Substitutions in a helical minibinder against a bacterial nucleotidyl transferase domain

Target, a bacterial polymerase nucleotidyl transferase domain-containing protein: MNKNEVMQLLNSLSPDYARFGVKSIGLFGSMARDEARIDSDIDILVEFKDTPTFDSYMNLKFYLEDLLGRNVDLVEKETLHPSLCSNVESELIEIAALPTVFRRHIGK

Starting binder, 76 residues: SEKIKMLEEILEGVEDLAEKADDSKELKERAEELGDEFFEVERQGEPDEEFQKLIKEVKDAFEKIYKKLIELERKQ

Here is the predicted structure of the unmutated complex.
Amino acid sequence: MNKNEVMQLLNSLSPDYARFGVKSIGLFGSMARDEARIDSDIDILVEFKDTPTFDSYMNLKFYLEDLLGRNVDLVEKETLHPSLCSNVESELIEIAALPTVFRRHIGK
Amino acid sequence: SEKIKMLEEILEGVEDLAEKADDSKELKERAEELGDEFFEVERQGEPDEEFQKLIKEVKDAFEKIYKKLIELERKQ
Repeated sequence: MNKNEVMQLLNSLSPDYARFGVKSIGLFGSMARDEARIDSDIDILVEFKDTPTFDSYMNLKFYLEDLLGRNVDLVEKETLHPSLCSNVESELIEIAALPTVFRRHIGK
Repeated sequence: SEKIKMLEEILEGVEDLAEKADDSKELKERAEELGDEFFEVERQGEPDEEFQKLIKEVKDAFEKIYKKLIELERKQ
């Protein structure tokens, strides 16, 4: 599985992100750099609209793992250590599917 | 510090829950309560090495509980 396949799967969930309270979500780490091994964890950065409950965070984590068939290291933007922010931002591939999906559906 | 002690108590509670619970409904309810307490502490904490190491230990312990929940629910 490469970064393009991961991004395609993550984009397929665009209608579901609102019910999880997700403001933005993206891929980073070894998968985003195309350096992932077959059994590597997938690093995902999420920003919630409001502070999540622990259950909603875990539900999202396992929802993503079920879709991807891999362990997901789900990192909250709010708790990301400042010393790591520039590295994550330099490789982050964000999902911008929500506005595009709405336009396609509305056009039909 | 006070926040480290709170995390250590949460970790003990999570580990005890993982070991002793055998009902998926009870396990889920107690895990959610501990998890929300953990989130409150995480967001008020400071980003030092000891704190971050303990945060990871607590998260790893919760992953074991949620994997056990999945297994118990499949048996039911």

The site centres on a target helix bearing Phe54, Asp55, Tyr57, Met58, Lys61 and Phe62, with Thr51 to Thr53, Glu76, Glu78 and His81 alongside. The binder meets it with its second and third helices and the loop between them. All structures and binding effects here are computed, not measured. Each design is built on, and compared with, the best so far, called the template. Substitutions always refer to the binder.

The first design is E32L+G35S+D36S+K67G. Glu32 lies against the target's like-charged Asp55, Gly35 grazes its Phe54, Asp36 hydrogen-bonds to that residue's backbone, and Lys67 rests on the target's Phe62. Predicted binding falls far below the template's. No reliable pose emerges, and the loss cannot be assigned to one substitution.

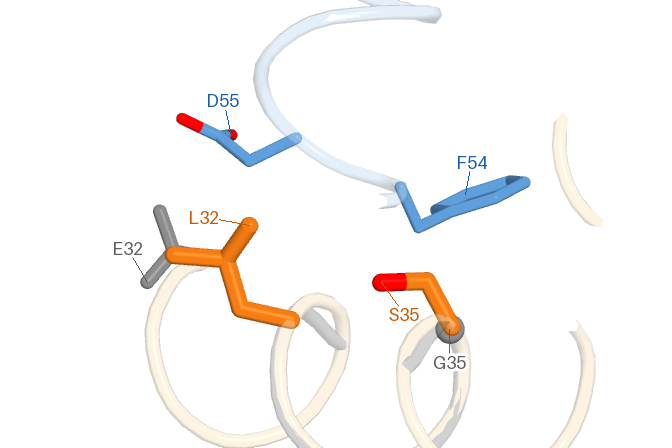
E32L and G35S near target Phe54 and Asp55, with old side chains gray, new ones orange and target residues blue. Only one of the repeated predictions is pictured each time, with dashes for its possible hydrogen bonds; the text follows the consensus of the predictions, so the two can differ.

I70R replaces an isoleucine that packs against the target's Phe62. After this change, the binder is predicted to hold on more tightly, and the design becomes the template. Arg70 keeps the ring contact and adds a salt bridge to the target's Asp66. Its long stem and charged tip probably suit this boundary between nonpolar and acidic surface.

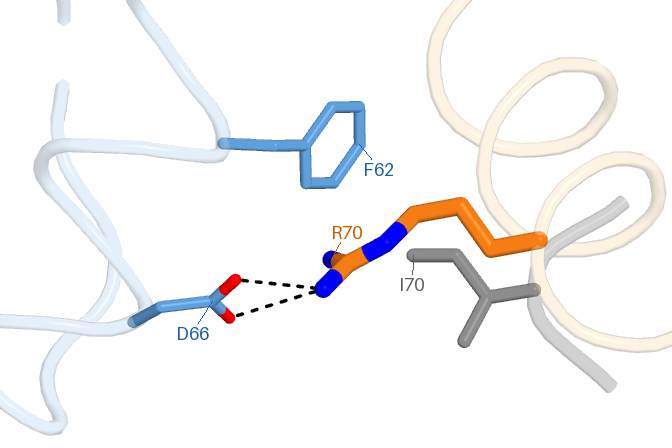
I70R with target Phe62 and Asp66.

K67R changes the lysine lying on that same ring. Compared with the template, it is predicted to preserve affinity, and it is not adopted. Arginine also rests on the target's Phe62 and finds no new partner, so the two long, basic side chains seem equivalent here.

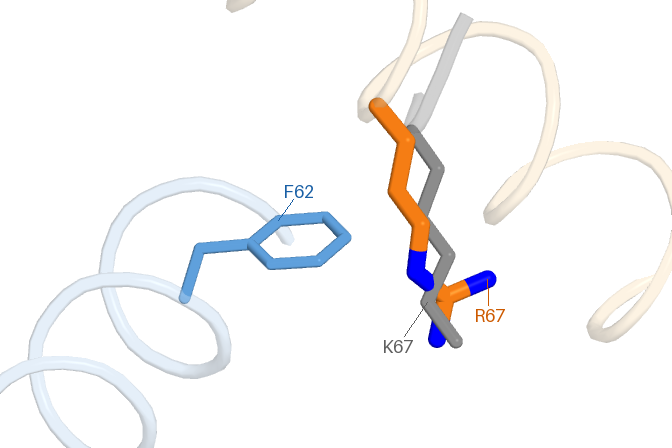
K67R with target Phe62.

E42P removes a second-helix glutamate that contacts the target's Thr79. It weakens predicted affinity. Pro42 has no stable contact and the binder shifts, gaining packing on the target's Glu76, Glu78 and His81 while Asp36 and Phe38 lose their hold on its Phe54. Proline lacks the backbone NH that a helix needs and may distort this one.

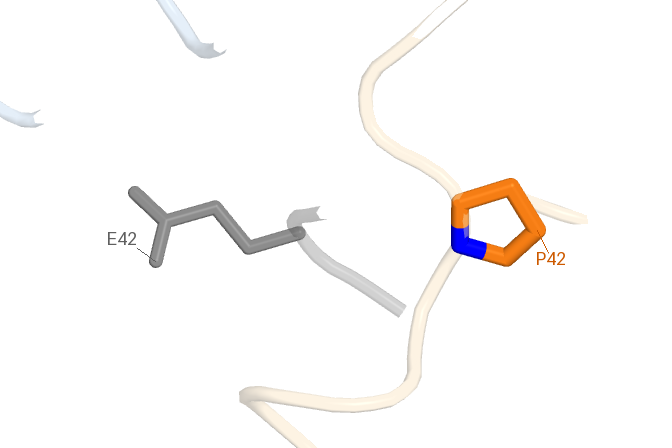
E42P, with the old binder laid onto the new pose and no target residue near enough to draw.

In E42H+E46K+K59R+Y66F, Glu42 touches the target's Thr79, while Glu46 and Lys59 only brush its His81 and Tyr57. Tyr66 covers the target's Phe54, Met58 and Phe62 and hydrogen-bonds to its Asp55. Computed binding trails the template's by a wide margin, with no dependable pose. Losing the tyrosine hydroxyl is one plausible cause among the four changes.

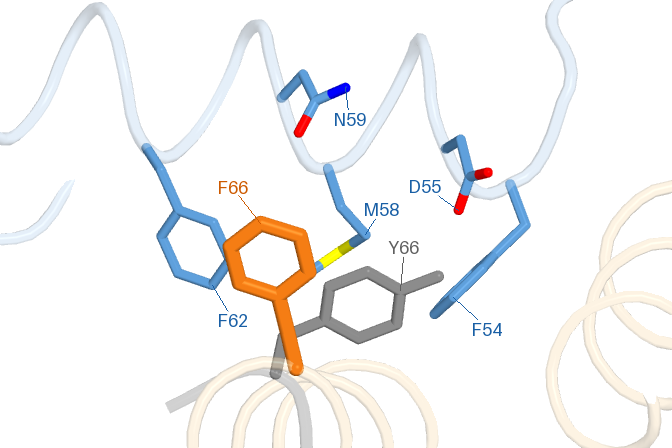
Y66F with target Phe54, Asp55, Met58, Asn59 and Phe62.

F62W enlarges the binder's own Phe62, which packs on the target's Phe54. The binder is now expected to hold on far more loosely, and it has no convincing placement. The larger indole probably does not fit beside the target's ring.

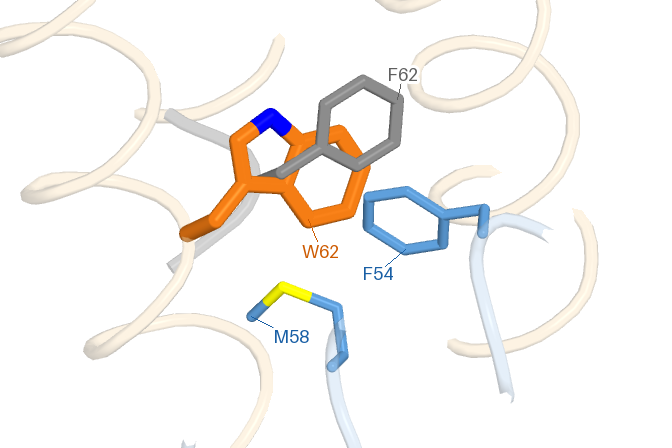
F62W with target Phe54 and Met58.

E32G+F39M+R43Y+F62L alters Glu32, beside the target's Asp55; Phe39, on its Pro52 to Phe54 and Tyr57; Arg43, on its Thr51 and Thr79 and salt-bridged to Glu76 and Glu78; and the binder's Phe62, on the target's Phe54. The set is predicted to enhance affinity and becomes the template.

Tyr43 spreads across the target's Thr51, Pro52, Glu76, Glu78 and Thr79, hydrogen-bonding to Glu76. Met39 and Leu62 retain contact with the target's Phe54, and Gly32 removes a like-charge pairing. The binder's Lys59 now forms a salt bridge with the target's Glu76, while those to its Asp55 and Lys61 lapse. Broader packing and less repulsion may both help, but no substitution is isolated.

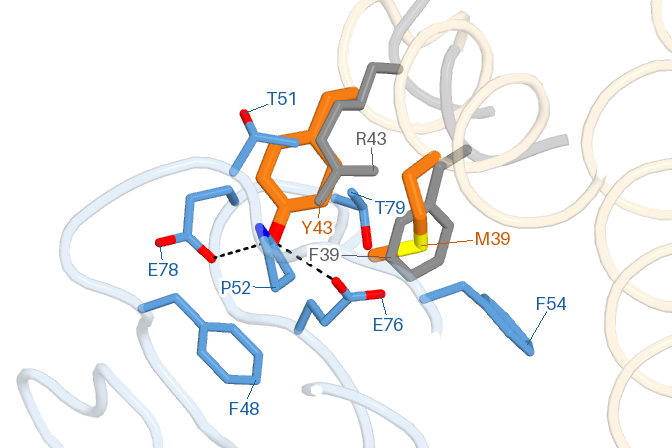
R43Y and F39M with target Phe48, Thr51, Pro52, Phe54, Glu76, Glu78 and Thr79.

F38Y+P47K+K59R+L62E changes Phe38 and Leu62, both on the target's Phe54, along with Pro47, on its His81, and Lys59, on its Tyr57 and Glu76. It sharply weakens predicted affinity and leaves the pose uncertain. Extra polarity around the target's Phe54, especially a glutamate, is a likely but unproven cause.

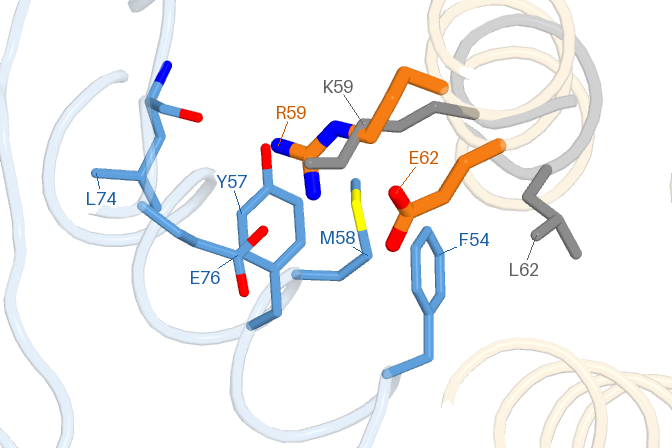
L62E and K59R with target Phe54, Tyr57, Met58, Leu74 and Glu76.

G35I adds a branched side chain where glycine just reaches the target's Phe54. Modelled binding is far weaker than the template's, and no trustworthy pose results. The absence of a side chain probably lets the helix approach the ring closely.

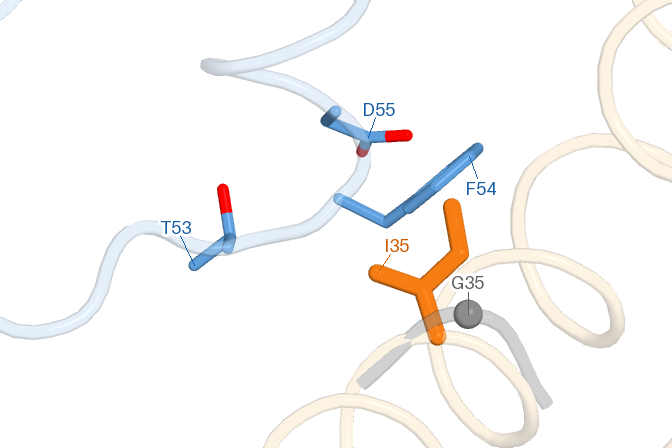
G35I with target Thr53, Phe54 and Asp55.

G35F+E63D+Y66W+R70Y changes that glycine along with Glu63, on the target's Met58 and Lys61; Tyr66, on its Phe54, Asp55, Met58 and Phe62; and Arg70, on its Phe62 and Asp66. Afterwards the binder is predicted to grip more loosely. In a shifted pose, Phe35 reaches the target's Thr53, Phe54 and Tyr57, Asp63 pairs with its Lys61, and Trp66 packs broadly. However, Tyr70 loses contact, the hydrogen bond to the target's Asp55 disappears, and Asp36 and Phe38 release its Phe54. The added bulk seems to displace established contacts.

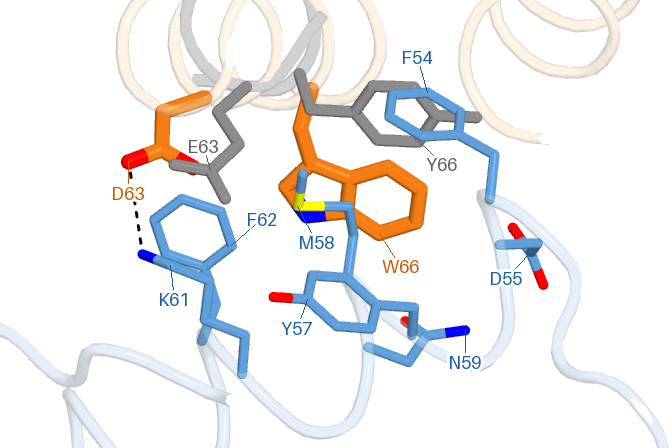
Y66W and E63D with target Phe54, Asp55, Tyr57, Met58, Asn59, Lys61 and Phe62.

L62D swaps the leucine on the target's Phe54 for aspartate. It is predicted to reduce affinity greatly, with no well-defined complex. Burying a carboxylate against a nonpolar ring is costly, which probably explains this and may also explain the earlier design containing L62E.

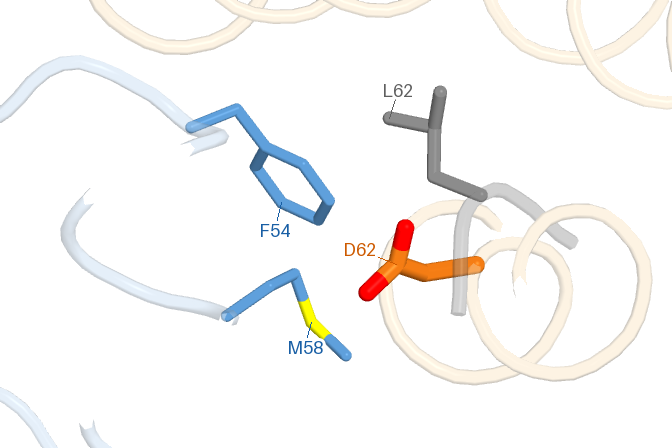
L62D with target Phe54 and Met58.

G35L+D36E+L62Y+E63P alters Gly35, Asp36 and Leu62, all around the target's Phe54, and Glu63, on its Met58 and Lys61. Computed affinity drops steeply and the pose is unresolved. Crowding near the target's Phe54 or a proline within the third helix could each be responsible.

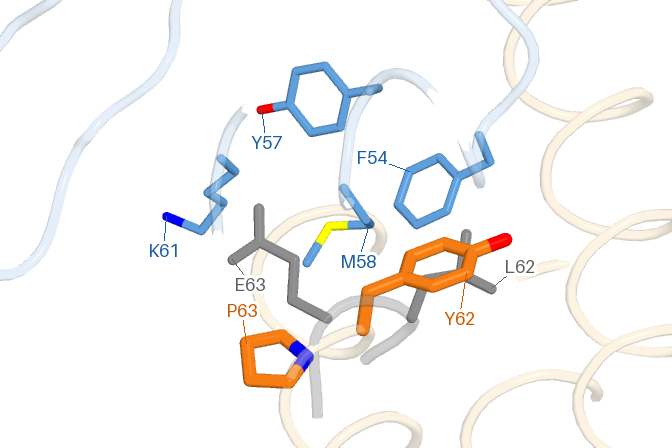
E63P and L62Y with target Phe54, Tyr57, Met58 and Lys61.

G35T+Y43L+L62I+E63K revisits Gly35, Leu62 and Glu63 with those same partners, and replaces Tyr43, which spans the target's Pro52 and Glu76. Predicted binding lags far behind the template's, without a credible pose. Possible causes include branching beside the target's Phe54, the missing tyrosine and a positive charge near its Lys61.

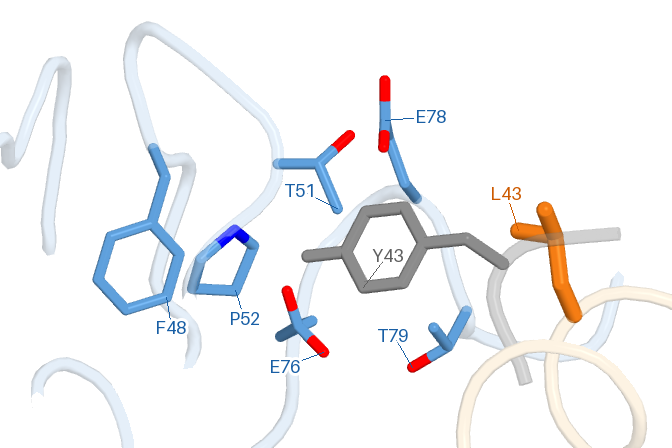
Y43L with target Phe48, Thr51, Pro52, Glu76, Glu78 and Thr79.

E63D alone shortens the glutamate lying along the target's Met58 and Lys61. The modelled binder then holds on more loosely. Asp63 forms a salt bridge with the target's Lys61, but leaves its Met58 and sits near its like-charged Glu65. Contacts with the target's Pro52, Tyr57 and His81 also diminish. The right charge apparently cannot make up for shorter reach.

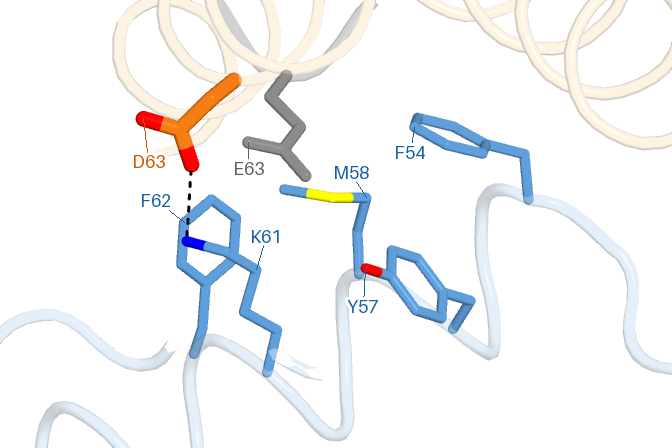
E63D with target Phe54, Tyr57, Met58, Lys61 and Phe62.

E63L makes the same glutamate nonpolar. Against the template, it is predicted to reduce affinity. Leu63 still packs on the target's Met58 and Lys61, so the contacts offer no clear explanation. Together with the aspartate result, this suggests that both length and negative charge matter.

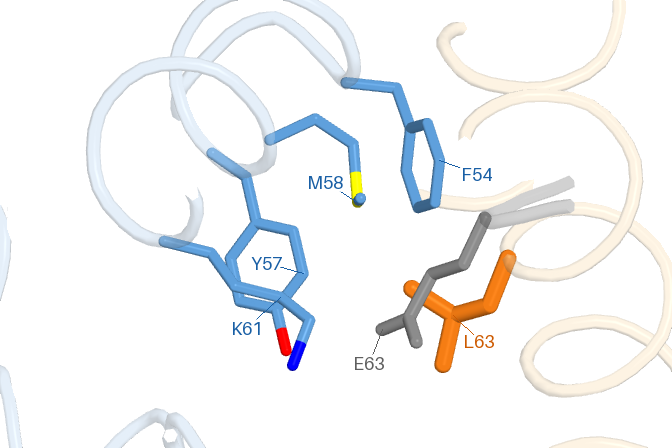
E63L with target Phe54, Tyr57, Met58 and Lys61.

In K3L+E42A+D48S+K67R, Lys3 and Asp48 have no lasting target contact, Glu42 touches the target's Thr79 near its like-charged Glu76, and Lys67 rests on its Phe62. The combination improves predicted affinity and becomes the template. Leu3 and Ser48 stay off the interface, and Ala42 removes the repulsion. Arg67, though near the target's Lys61, adds a salt bridge to its Glu65 and a hydrogen bond to its Asn71. The binder's Met39 gains the target's Tyr57 and Glu76, and Gln52 bonds to the backbone of its Thr79. K67R alone made little difference earlier, so any benefit from it probably depends on context.

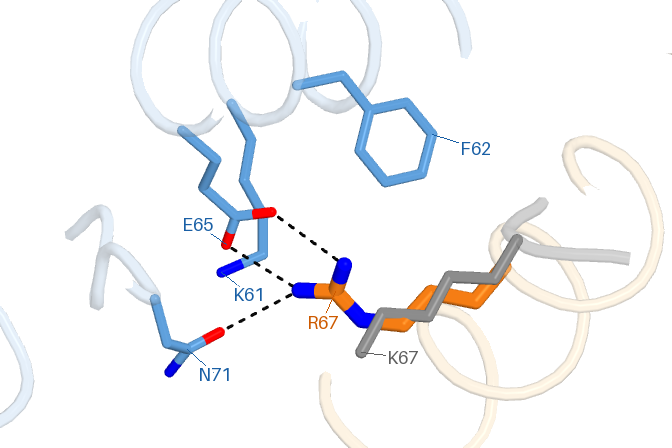
K67R with target Lys61, Phe62, Glu65 and Asn71.

I10V+M39A+P47E+K75A changes Ile10 and Lys75, both off the interface, Met39, on the target's Pro52, Phe54, Tyr57 and Glu76, and Pro47, on its His81. Predicted binding is much weaker than the template's. Glu47 reaches the target's His81 and Pro82, but Ala39 loses steady contact and Tyr43 comes away from the target's Pro52 and Glu76. Methionine may support this whole patch, though its removal is not tested alone.

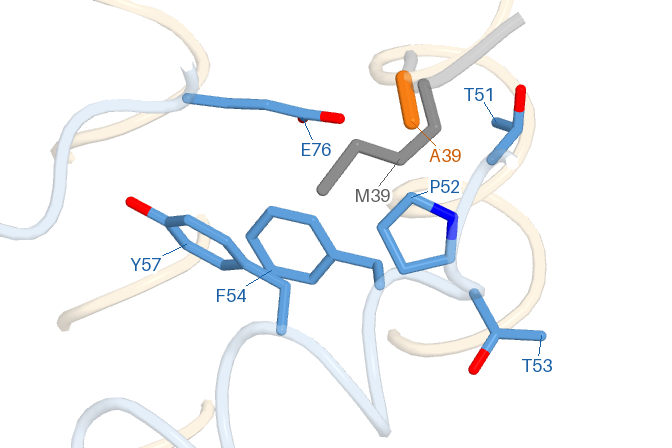
M39A with target Thr51, Pro52, Thr53, Phe54, Tyr57 and Glu76.

The best design carries K3L+E32G+F39M+E42A+R43Y+D48S+F62L+K67R+I70R. It is predicted to bind far better than the starting binder, with a confidently modelled interface.

Final binder: SELIKMLEEILEGVEDLAEKADDSKELKERAGELGDEFMEVAYQGEPSEEFQKLIKEVKDALEKIYRKLRELERKQ

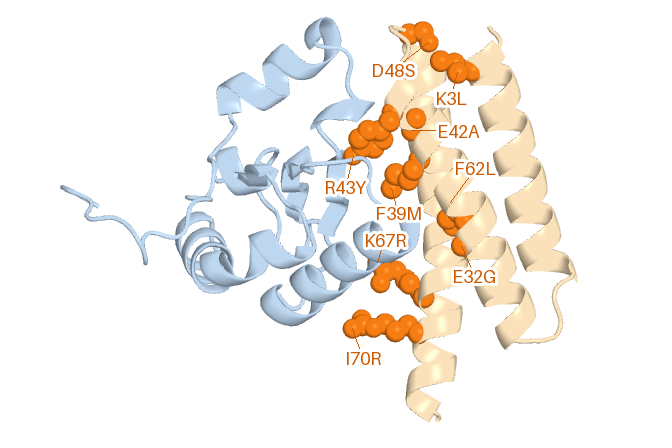
The final complex, with the target pale blue, the binder pale orange and side chains that differ from the start as orange spheres.

The predictions favor a close nonpolar fit around the target's Phe54, supplied by the binder's Phe38, Met39, Tyr66 and leucine or phenylalanine at 62, with Gly35 leaving room and Asp36 bonding to the target backbone. Around this core they favor side chains that combine packing with a polar bond: Tyr43 and Lys59 toward the target's Glu76, Glu63 toward its Lys61, Tyr66 toward its Asp55, and arginines at 67 and 70 lying across its Phe62 to reach Glu65 and Asp66. The binder's Pro47 and Gln52 cover the target's His81 and Thr79 at the far edge. Small, uncharged residues at 32 and 42 look helpful near acidic target surface, on evidence from combinations only. The predictions disfavor bulk at 35, tryptophan or an acid at 62, a shorter or nonpolar side chain at 63, and proline within the contact helices.